# Minibinder design review: a Chloroflexota transcriptional repressor

The target was a transcriptional repressor from unclassified Chloroflexota, possibly a single domain of it.

Target sequence: MGQGQETPEDELRSAGLRVTEQRARVLEIIHSRGPHLGAEEIYAAAREDDADVSLATVYRTMRALRRAGLVELRFFGPDHTHEHYEATGGPEHYHFTCKRCGRVSEFETPVIERLREDLARRNRWDIRQAFFSLEGVCADCASGAEG

Starting binder: LSHMTKAQIRKALKFMKMLYKSLIEDYKQLQREFAAAKAAGDEREAAMARQDIREAIEEIRDVKAYIEELERAL

Structure prediction before any mutation:
Amino acid sequence: MGQGQETPEDELRSAGLRVTEQRARVLEIIHSRGPHLGAEEIYAAAREDDADVSLATVYRTMRALRRAGLVELRFFGPDHTHEHYEATGGPEHYHFTCKRCGRVSEFETPVIERLREDLARRNRWDIRQAFFSLEGVCADCASGAEG
Amino acid sequence: LSHMTKAQIRKALKFMKMLYKSLIEDYKQLQREFAAAKAAGDEREAAMARQDIREAIEEIRDVKAYIEELERAL
């Protein structure tokens, strides 16, 4: 949250959540540590600053933040079973799912990010999220040389 | 869960049971905070604590259900 917009406390307040220092710290960790954090990683980071923080505090904070739309739970892997938490409004990454083998590939592209920026500017929209997924046949399946 | 090995299930169970115990202790603390806020006449804090208690009950229920699912998969 270094963009001069909201502090973590302001985000919590705007979402109608009880503001606590521990909740604000958890949200800050998610924003600063980047995507794909598991619950154990968030807990470890929070304890670096406050050895008394409990696992329950982290877990409950994460659920409250997700319910309020401030973080997203994302699933990865062939059957979407690897869960991670990401702050909303961070860099978006997208998924391609092969309909043939079920493989899920993660990708980012400046093209979609530039599209979001252009639309926000042209329409003066405050674009908070973009959802984009592709389904098709991956290169391995498309080759047809499966033996 | 059908994608997880038994070793992965056991690791997840260990973590989730630790979380469950932590959630129970947190719930007890929230009840004490609610009672203290009521005794002090701090209705805003009492209302906020009561909301936290409602959420904690849901969380405990969800975690317990997942533990049972993991145990069935062993």

All structures and effects described here came from computational predictions assessed at the interface, and none was measured.

## Trial 1

The swaps p.Glu58Phe/p.Asp62Lys were predicted to diminish binding sharply relative to the starting binder, which remained the template (the best design so far). On the binder's second helix, Glu58 had formed a salt bridge with target Arg67, and Asp62 with target Arg63. The variant could not be placed reliably. Removing both acids and bringing a lysine toward these arginines probably spoiled the charge match.

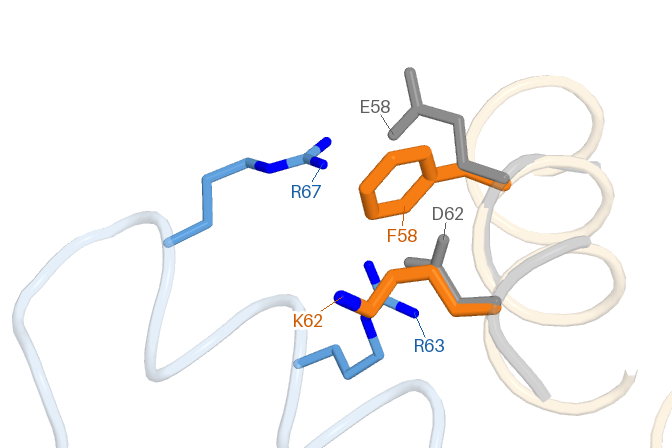
Swaps p.Glu58Phe/p.Asp62Lys overlaid on the earlier pose, with old side chains gray, new ones orange and target Arg63 and Arg67 blue. Throughout, dashed lines are the polar contacts of just the one model drawn; the text goes by what most predictions agree on, which may be fewer bonds.

## Trial 2

A large drop in binding was predicted for p.Phe15His/p.Asp52Leu/p.Ala56Tyr, and the template stayed. In the binder's first helix, Phe15 had rested against target Glu40 and Leu55. In its second, Asp52 had paired with target Arg18 and Arg23, while Ala56 grazed target Arg60. No dependable complex emerged. Losing so well-connected an acid was a plausible cause, though the other swaps may have contributed.

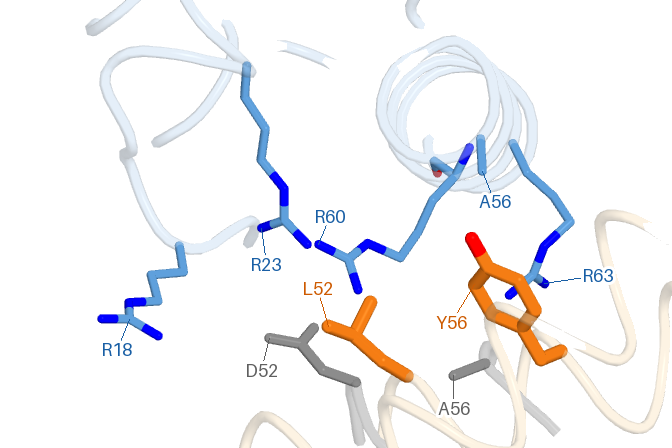
Swaps p.Asp52Leu/p.Ala56Tyr with target Arg18, Arg23, Ala56, Arg60 and Arg63.

## Trial 3

On its own, p.Glu59Ser was predicted to boost binding, and it entered the template. Binder Glu59, in the second helix, had lain against target Tyr59, Arg60 and Arg63, forming a salt bridge with Arg60. Serine kept the tyrosine contact and hydrogen-bonded to Arg63, while binder Asp52 lost a backbone hydrogen bond to Arg60. A gain despite these losses suggested that a partly buried charge had been costly beside the aromatic ring.

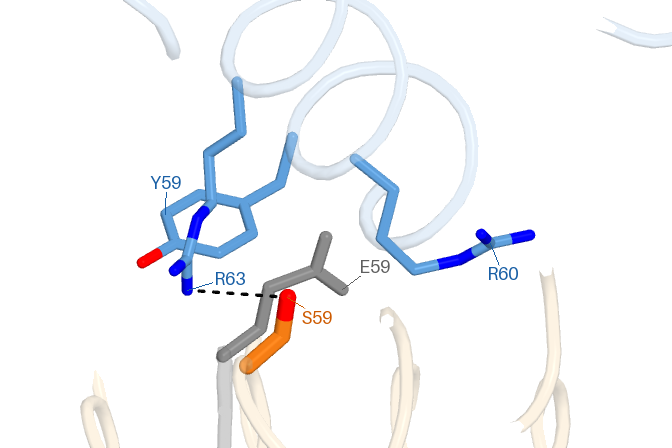
Swap p.Glu59Ser with target Tyr59, Arg60 and Arg63.

## Trial 4

Predicted binding was essentially unchanged by p.Ala12Gln, which was not kept. Neither side chain at this first-helix position made lasting contact with the target. Elsewhere, binder Glu55 lost a salt bridge to target Arg60 without evident cost.

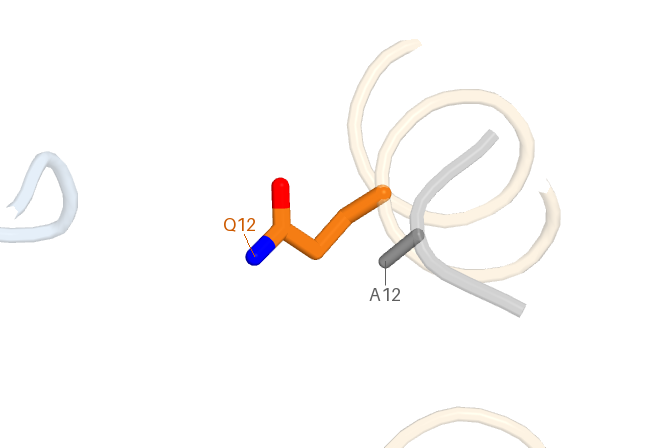
Swap p.Ala12Gln, with no target residue near enough to draw.

## Trial 5

The combination p.Asp26Tyr/p.Gln51Phe/p.Glu58Lys was predicted to diminish binding greatly and was dropped. Binder Asp26, in the first helix, had touched target Ala56 and paired with Arg60. Binder Gln51 had only brushed target Gly16, and Glu58 had paired with target Arg67. The variant's placement was uncertain. Charge reversal at 58 or crowding at 26 could have been responsible.

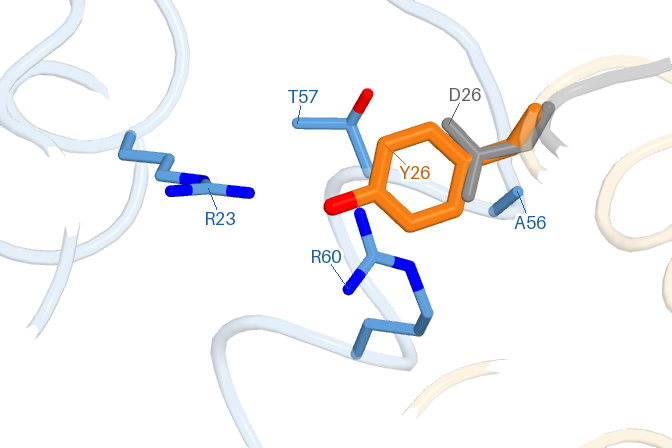
Swap p.Asp26Tyr overlaid on the earlier pose, with target Arg23, Ala56, Thr57 and Arg60.

## Trial 6

With p.Leu23Met/p.Ala49Glu, predicted binding fell steeply, so the template held. Binder Leu23 had nestled against target Ala56, Tyr59 and Arg60, whereas methionine reached only the first two. Binder Glu49 gained a salt bridge to target Arg18, which alanine had merely skimmed. Around target Arg60, binder Leu30 moved into contact and Glu55 lost its salt bridge. Poorer packing may have outweighed the new ion pair, but the swaps were not separated.

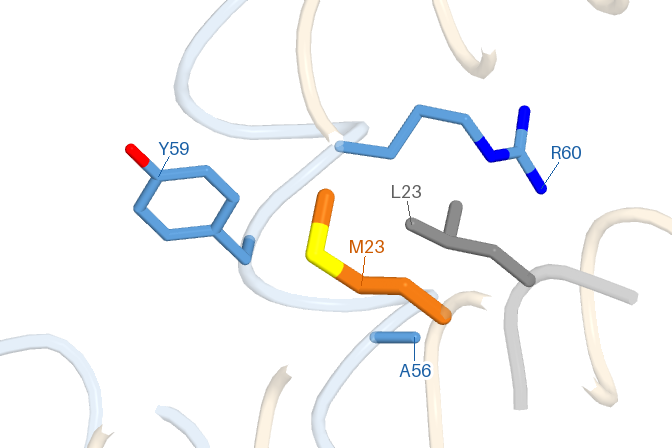
Swap p.Leu23Met with target Ala56, Tyr59 and Arg60.

## Trial 7

The swaps p.Leu19Trp/p.Ala56Asp/p.Val63Ile were predicted to diminish binding severely and were discarded. Binder Leu19 had covered target Leu55 and Tyr59, Val63 had met the same tyrosine from the other helix, and binder Ala56 had sat at the edge of target Arg60. The model found no convincing arrangement. All the replacements were larger, so overfilling a snug interface was one possible explanation.

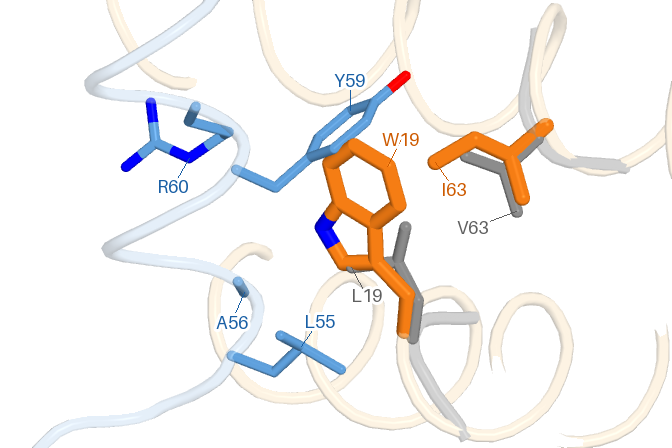
Swaps p.Leu19Trp/p.Val63Ile overlaid on the earlier pose, with target Leu55, Ala56, Tyr59 and Arg60.

## Trial 8

The swap p.Leu30Arg left predicted binding about level and was not adopted. Binder Leu30, in the first helix, had made only glancing contact with target Arg18 and Arg60. Arginine put a like charge close to Arg60, while binder Glu55 gained a salt bridge to target Arg23. These effects may have offset each other.

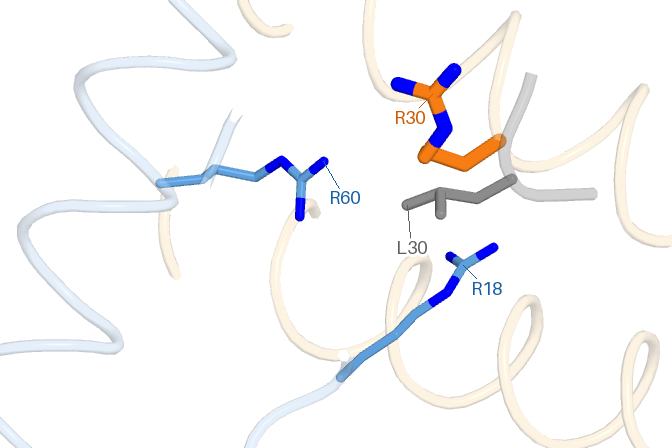
Swap p.Leu30Arg with target Arg18 and Arg60.

## Trial 9

At the same position, p.Leu30Met was predicted to diminish binding, and leucine stayed. Methionine settled against target Arg60 more fully than leucine had. The contacts did not explain why this fared worse.

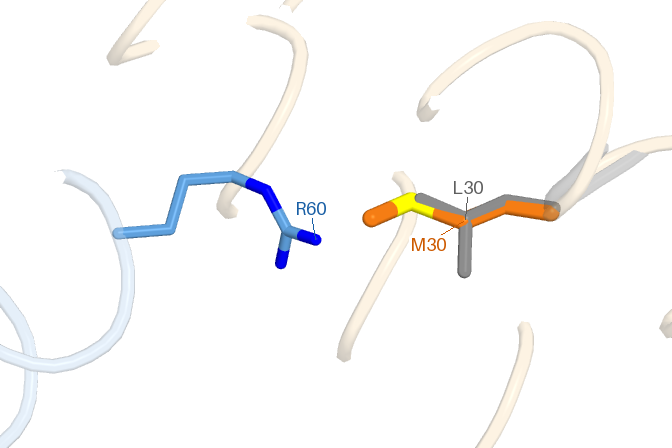
Swap p.Leu30Met with target Arg60, the old binder overlaid on the new pose.

## Trial 10

Together, p.Asp26Asn/p.Ala49Val were predicted to boost binding, and both joined the template. Binder Asn26 still touched target Ala56, but held Arg60 through a hydrogen bond in place of a salt bridge. Binder Val49 leaned on target Arg18, which alanine had scarcely reached. Target Arg60 also gained a salt bridge and a backbone hydrogen bond with binder Asp52, plus contact with binder Ala56. A better-seated Arg60 and added nonpolar contact may both have helped, but neither swap was tested alone.

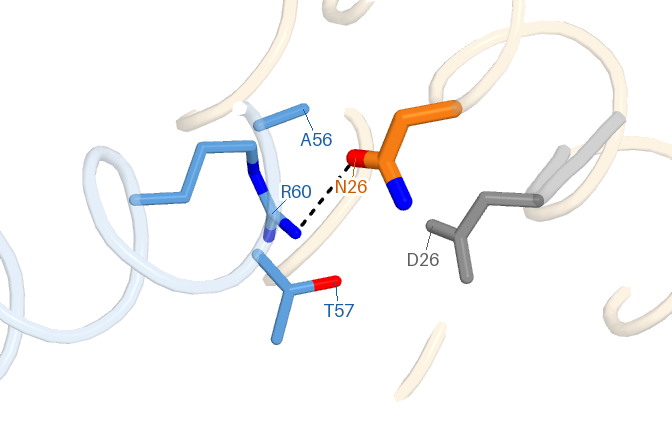
Swap p.Asp26Asn with target Ala56, Thr57 and Arg60.

## Trial 11

Binding was predicted to diminish greatly with p.Met4Gln/p.Glu33Tyr/p.Glu55Gln, leaving the template in place. Binder position 4, in the N-terminal loop, lost contact with target Thr81, and position 33 lost its salt bridge to target Arg18. Binder Glu55 had paired with target Arg60 and Arg63, whereas glutamine only brushed Arg67. The contacts of binder Val49 and Ala56 also disappeared. Stripping acids from opposite this basic surface was the likeliest cause.

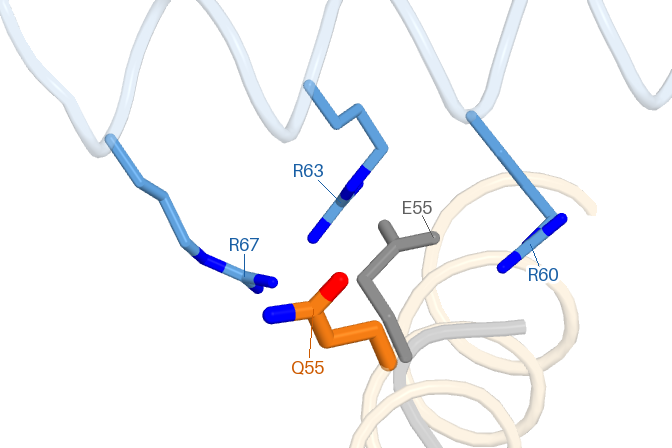
Swap p.Glu55Gln with target Arg60, Arg63 and Arg67.

## Trial 12

The single swap p.Met48Lys was predicted to diminish binding and was set aside. Binder Met48, in the second helix, had lain across target loop residues Leu17 and Arg18. Lysine retained only Arg18, and binder Val49 lost that contact, although Glu58 gained a salt bridge to target Arg63. A positive side chain was probably a poor partner for a leucine and an arginine.

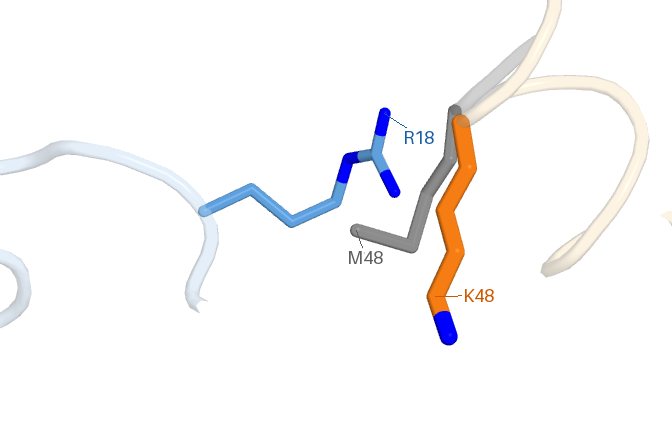
Swap p.Met48Lys with target Arg18, the old binder overlaid on the new pose.

## Trial 13

The prediction for p.Ser22Ala/p.Glu33Gln/p.Glu45Leu was much weaker binding, and none was kept. Binder Ser22 had hydrogen-bonded to the backbone of target Ala56, which an alanine side chain cannot do. Binder Glu33 and Glu45 had both paired with target Arg18, and their replacements made no lasting contact. Binder Asp52 also lost target Arg23, and Val49 and Ala56 came away from the target. New salt bridges from binder Glu55 and Glu58 apparently could not compensate.

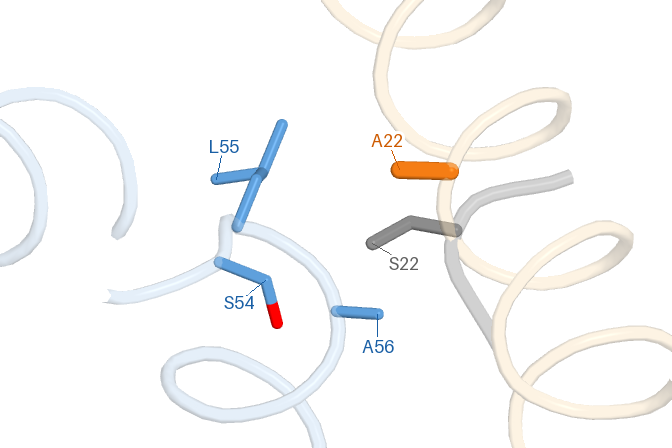
Swap p.Ser22Ala with target Ser54, Leu55 and Ala56.

## Trial 14

No appreciable change in binding was predicted for p.Ala56Ser, so the template kept alanine. Both residues at this second-helix position rested against target Arg60, suggesting that a small side chain fitted with or without a hydroxyl.

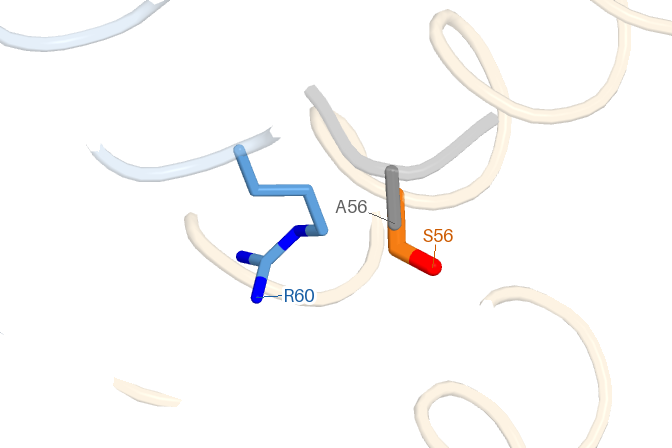
Swap p.Ala56Ser with target Arg60.

## Trial 15

The pair p.Leu30Phe/p.Glu55Asp was predicted to diminish binding and was not carried forward. Binder Phe30 pressed on target Arg60, which leucine had only grazed. Binder Asp55 kept the salt bridge to Arg60 but lost the one to target Arg63, and the contacts of binder Val49 and Ala56 vanished. The shorter acid may have lacked reach, though phenylalanine could also have been unfavorable.

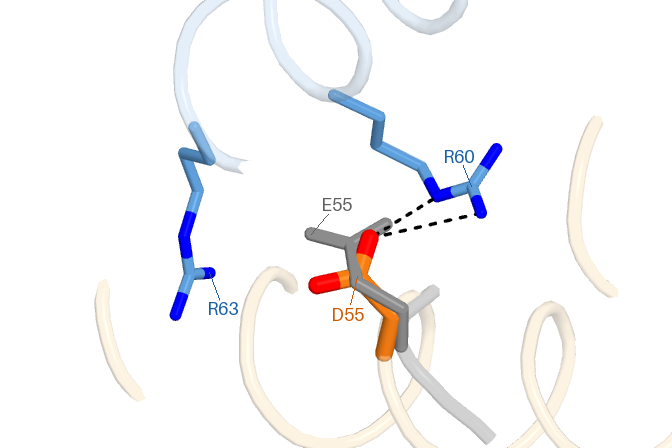
Swap p.Glu55Asp with target Arg60 and Arg63.

## Trial 16

With p.Ala12Lys, predicted binding stayed about the same, as did the template. Binder Lys12 formed a salt bridge with target Glu83, where alanine had made no stable contact. Such a peripheral ion pair probably gained little over leaving both charges in water.

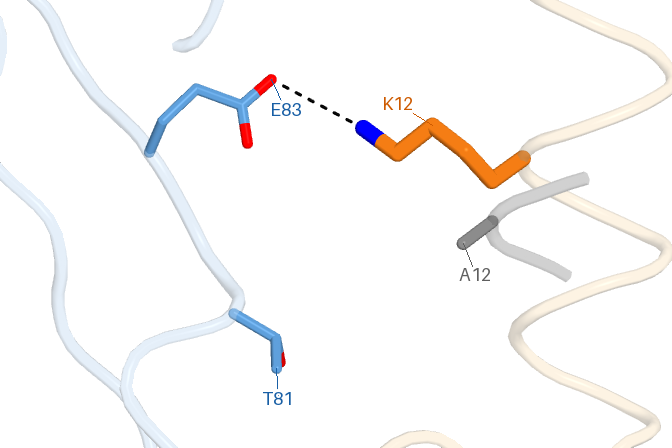
Swap p.Ala12Lys with target Thr81 and Glu83.

## Trial 17

The swaps p.Met4Asn/p.Leu19Glu/p.Met48Trp were predicted to diminish binding drastically and were dropped. Binder Met4 had touched target Thr81, Leu19 had covered target Leu55 and Tyr59, and Met48 had met target Leu17 and Arg18. No trustworthy pose resulted. Placing a charge on the hydrophobic patch at 19 was a likely problem, and tryptophan's bulk may have added to it.

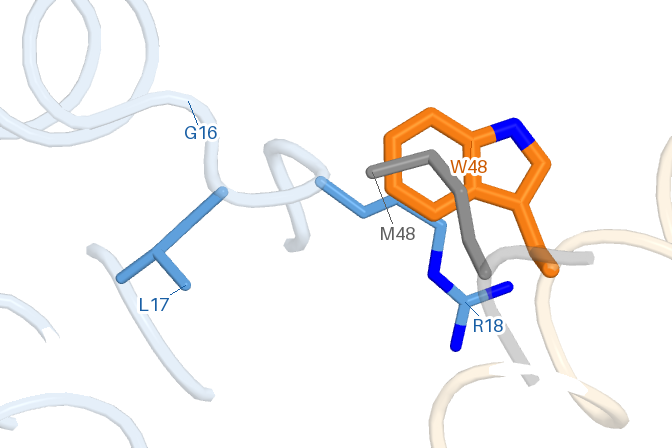
Swap p.Met48Trp with target Gly16, Leu17 and Arg18.

## Trial 18

Predicted binding diminished with p.Leu30Ala, and the template retained leucine. Alanine gave up the light contacts with target Arg18 and Arg60. Binder Val49 lost Arg18 and Asp52 lost its salt bridge to Arg60, while Glu58 gained one to target Arg63. Leucine may have supported neighboring contacts, but size alone could not explain this position: arginine had been tolerated and methionine had not.

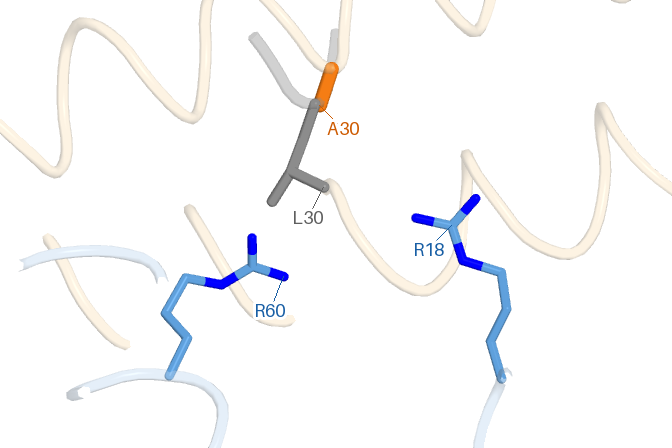
Swap p.Leu30Ala with target Arg18 and Arg60.

## Trial 19

The combination p.Arg44Tyr/p.Ala56Ser/p.Ser59Phe was predicted to boost binding and became the template. Binder Phe59 lay against target Tyr59, Arg60 and Arg63, trading serine's hydrogen bond for broader contact. Binder Ser56 only skimmed Arg60, and position 44 made no steady contact before or after. Binder Phe15 shifted from target Glu40 toward Tyr59, Glu58 paired with Arg63, and binder Met4 and Met18 lost their contacts.

An aromatic ring suits both tyrosine and arginine neighbors, and p.Ala56Ser alone had been neutral, so Phe59 was the most plausible contributor. It was not isolated, however, and removing the positive charge at 44 could also have helped.

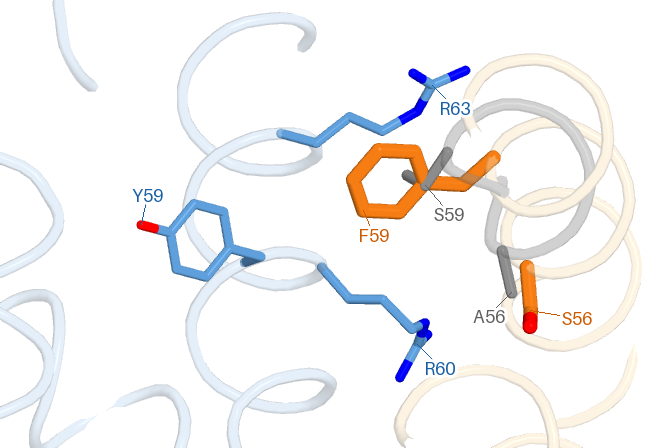
Swaps p.Ala56Ser/p.Ser59Phe with target Tyr59, Arg60 and Arg63.

## The final design and what the predictions favored

The best design came from trial 19 and differed from the start by p.Asp26Asn/p.Arg44Tyr/p.Ala49Val/p.Ala56Ser/p.Glu59Phe. It was predicted to bind far more strongly than the starting binder, with a confidently modelled interface.

Final binder: LSHMTKAQIRKALKFMKMLYKSLIENYKQLQREFAAAKAAGDEYEAAMVRQDIRESIEFIRDVKAYIEELERAL

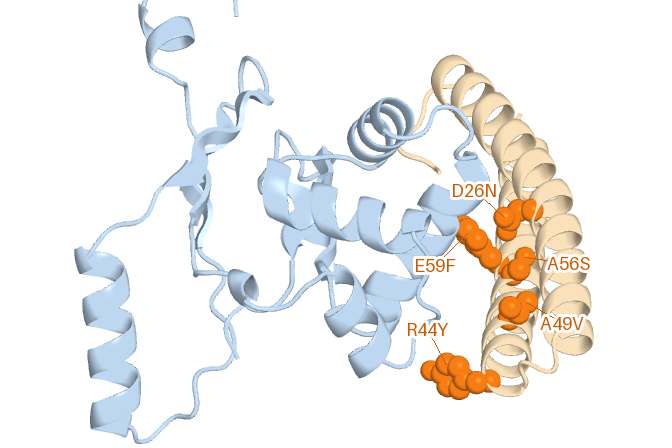
The final complex, with the target pale blue, the binder pale orange and side chains that differ from the start as orange spheres.

The predictions favored a nonpolar center over target Leu55, Ala56 and Tyr59, supplied by binder Phe15, Leu19, Leu23 and Phe59. Position 59 did better uncharged, even at the expense of a salt bridge. Beside this center, binder Ser22 hydrogen-bonded to the target Ala56 backbone and Asn26 to target Arg60, while position 56 accepted alanine or serine.

Around the center, the favored designs met the target's arginines with acids. Binder Glu33, Glu45 and Asp52 engaged Arg18, with Asp52 also reaching Arg23 and Arg60. Binder Glu55, Glu58 and Asp62 covered the stretch formed by Arg60, Arg63 and Arg67. Nonpolar Met48 and Val49 added contact at the target's Arg18 loop. Nothing tried at binder position 30 improved on leucine, and position 12 made little difference.

The clearest predicted penalties from single swaps were lysine at binder position 48 and methionine or alanine at 30. Combined swaps also argued, less specifically, against removing or reversing the arginine-facing acids, losing the Ser22 hydroxyl, or putting charge or bulk at position 19. An extra salt bridge was not enough by itself: the predictions favored acids that complemented the arginines while leaving the center uncharged and closely fitted.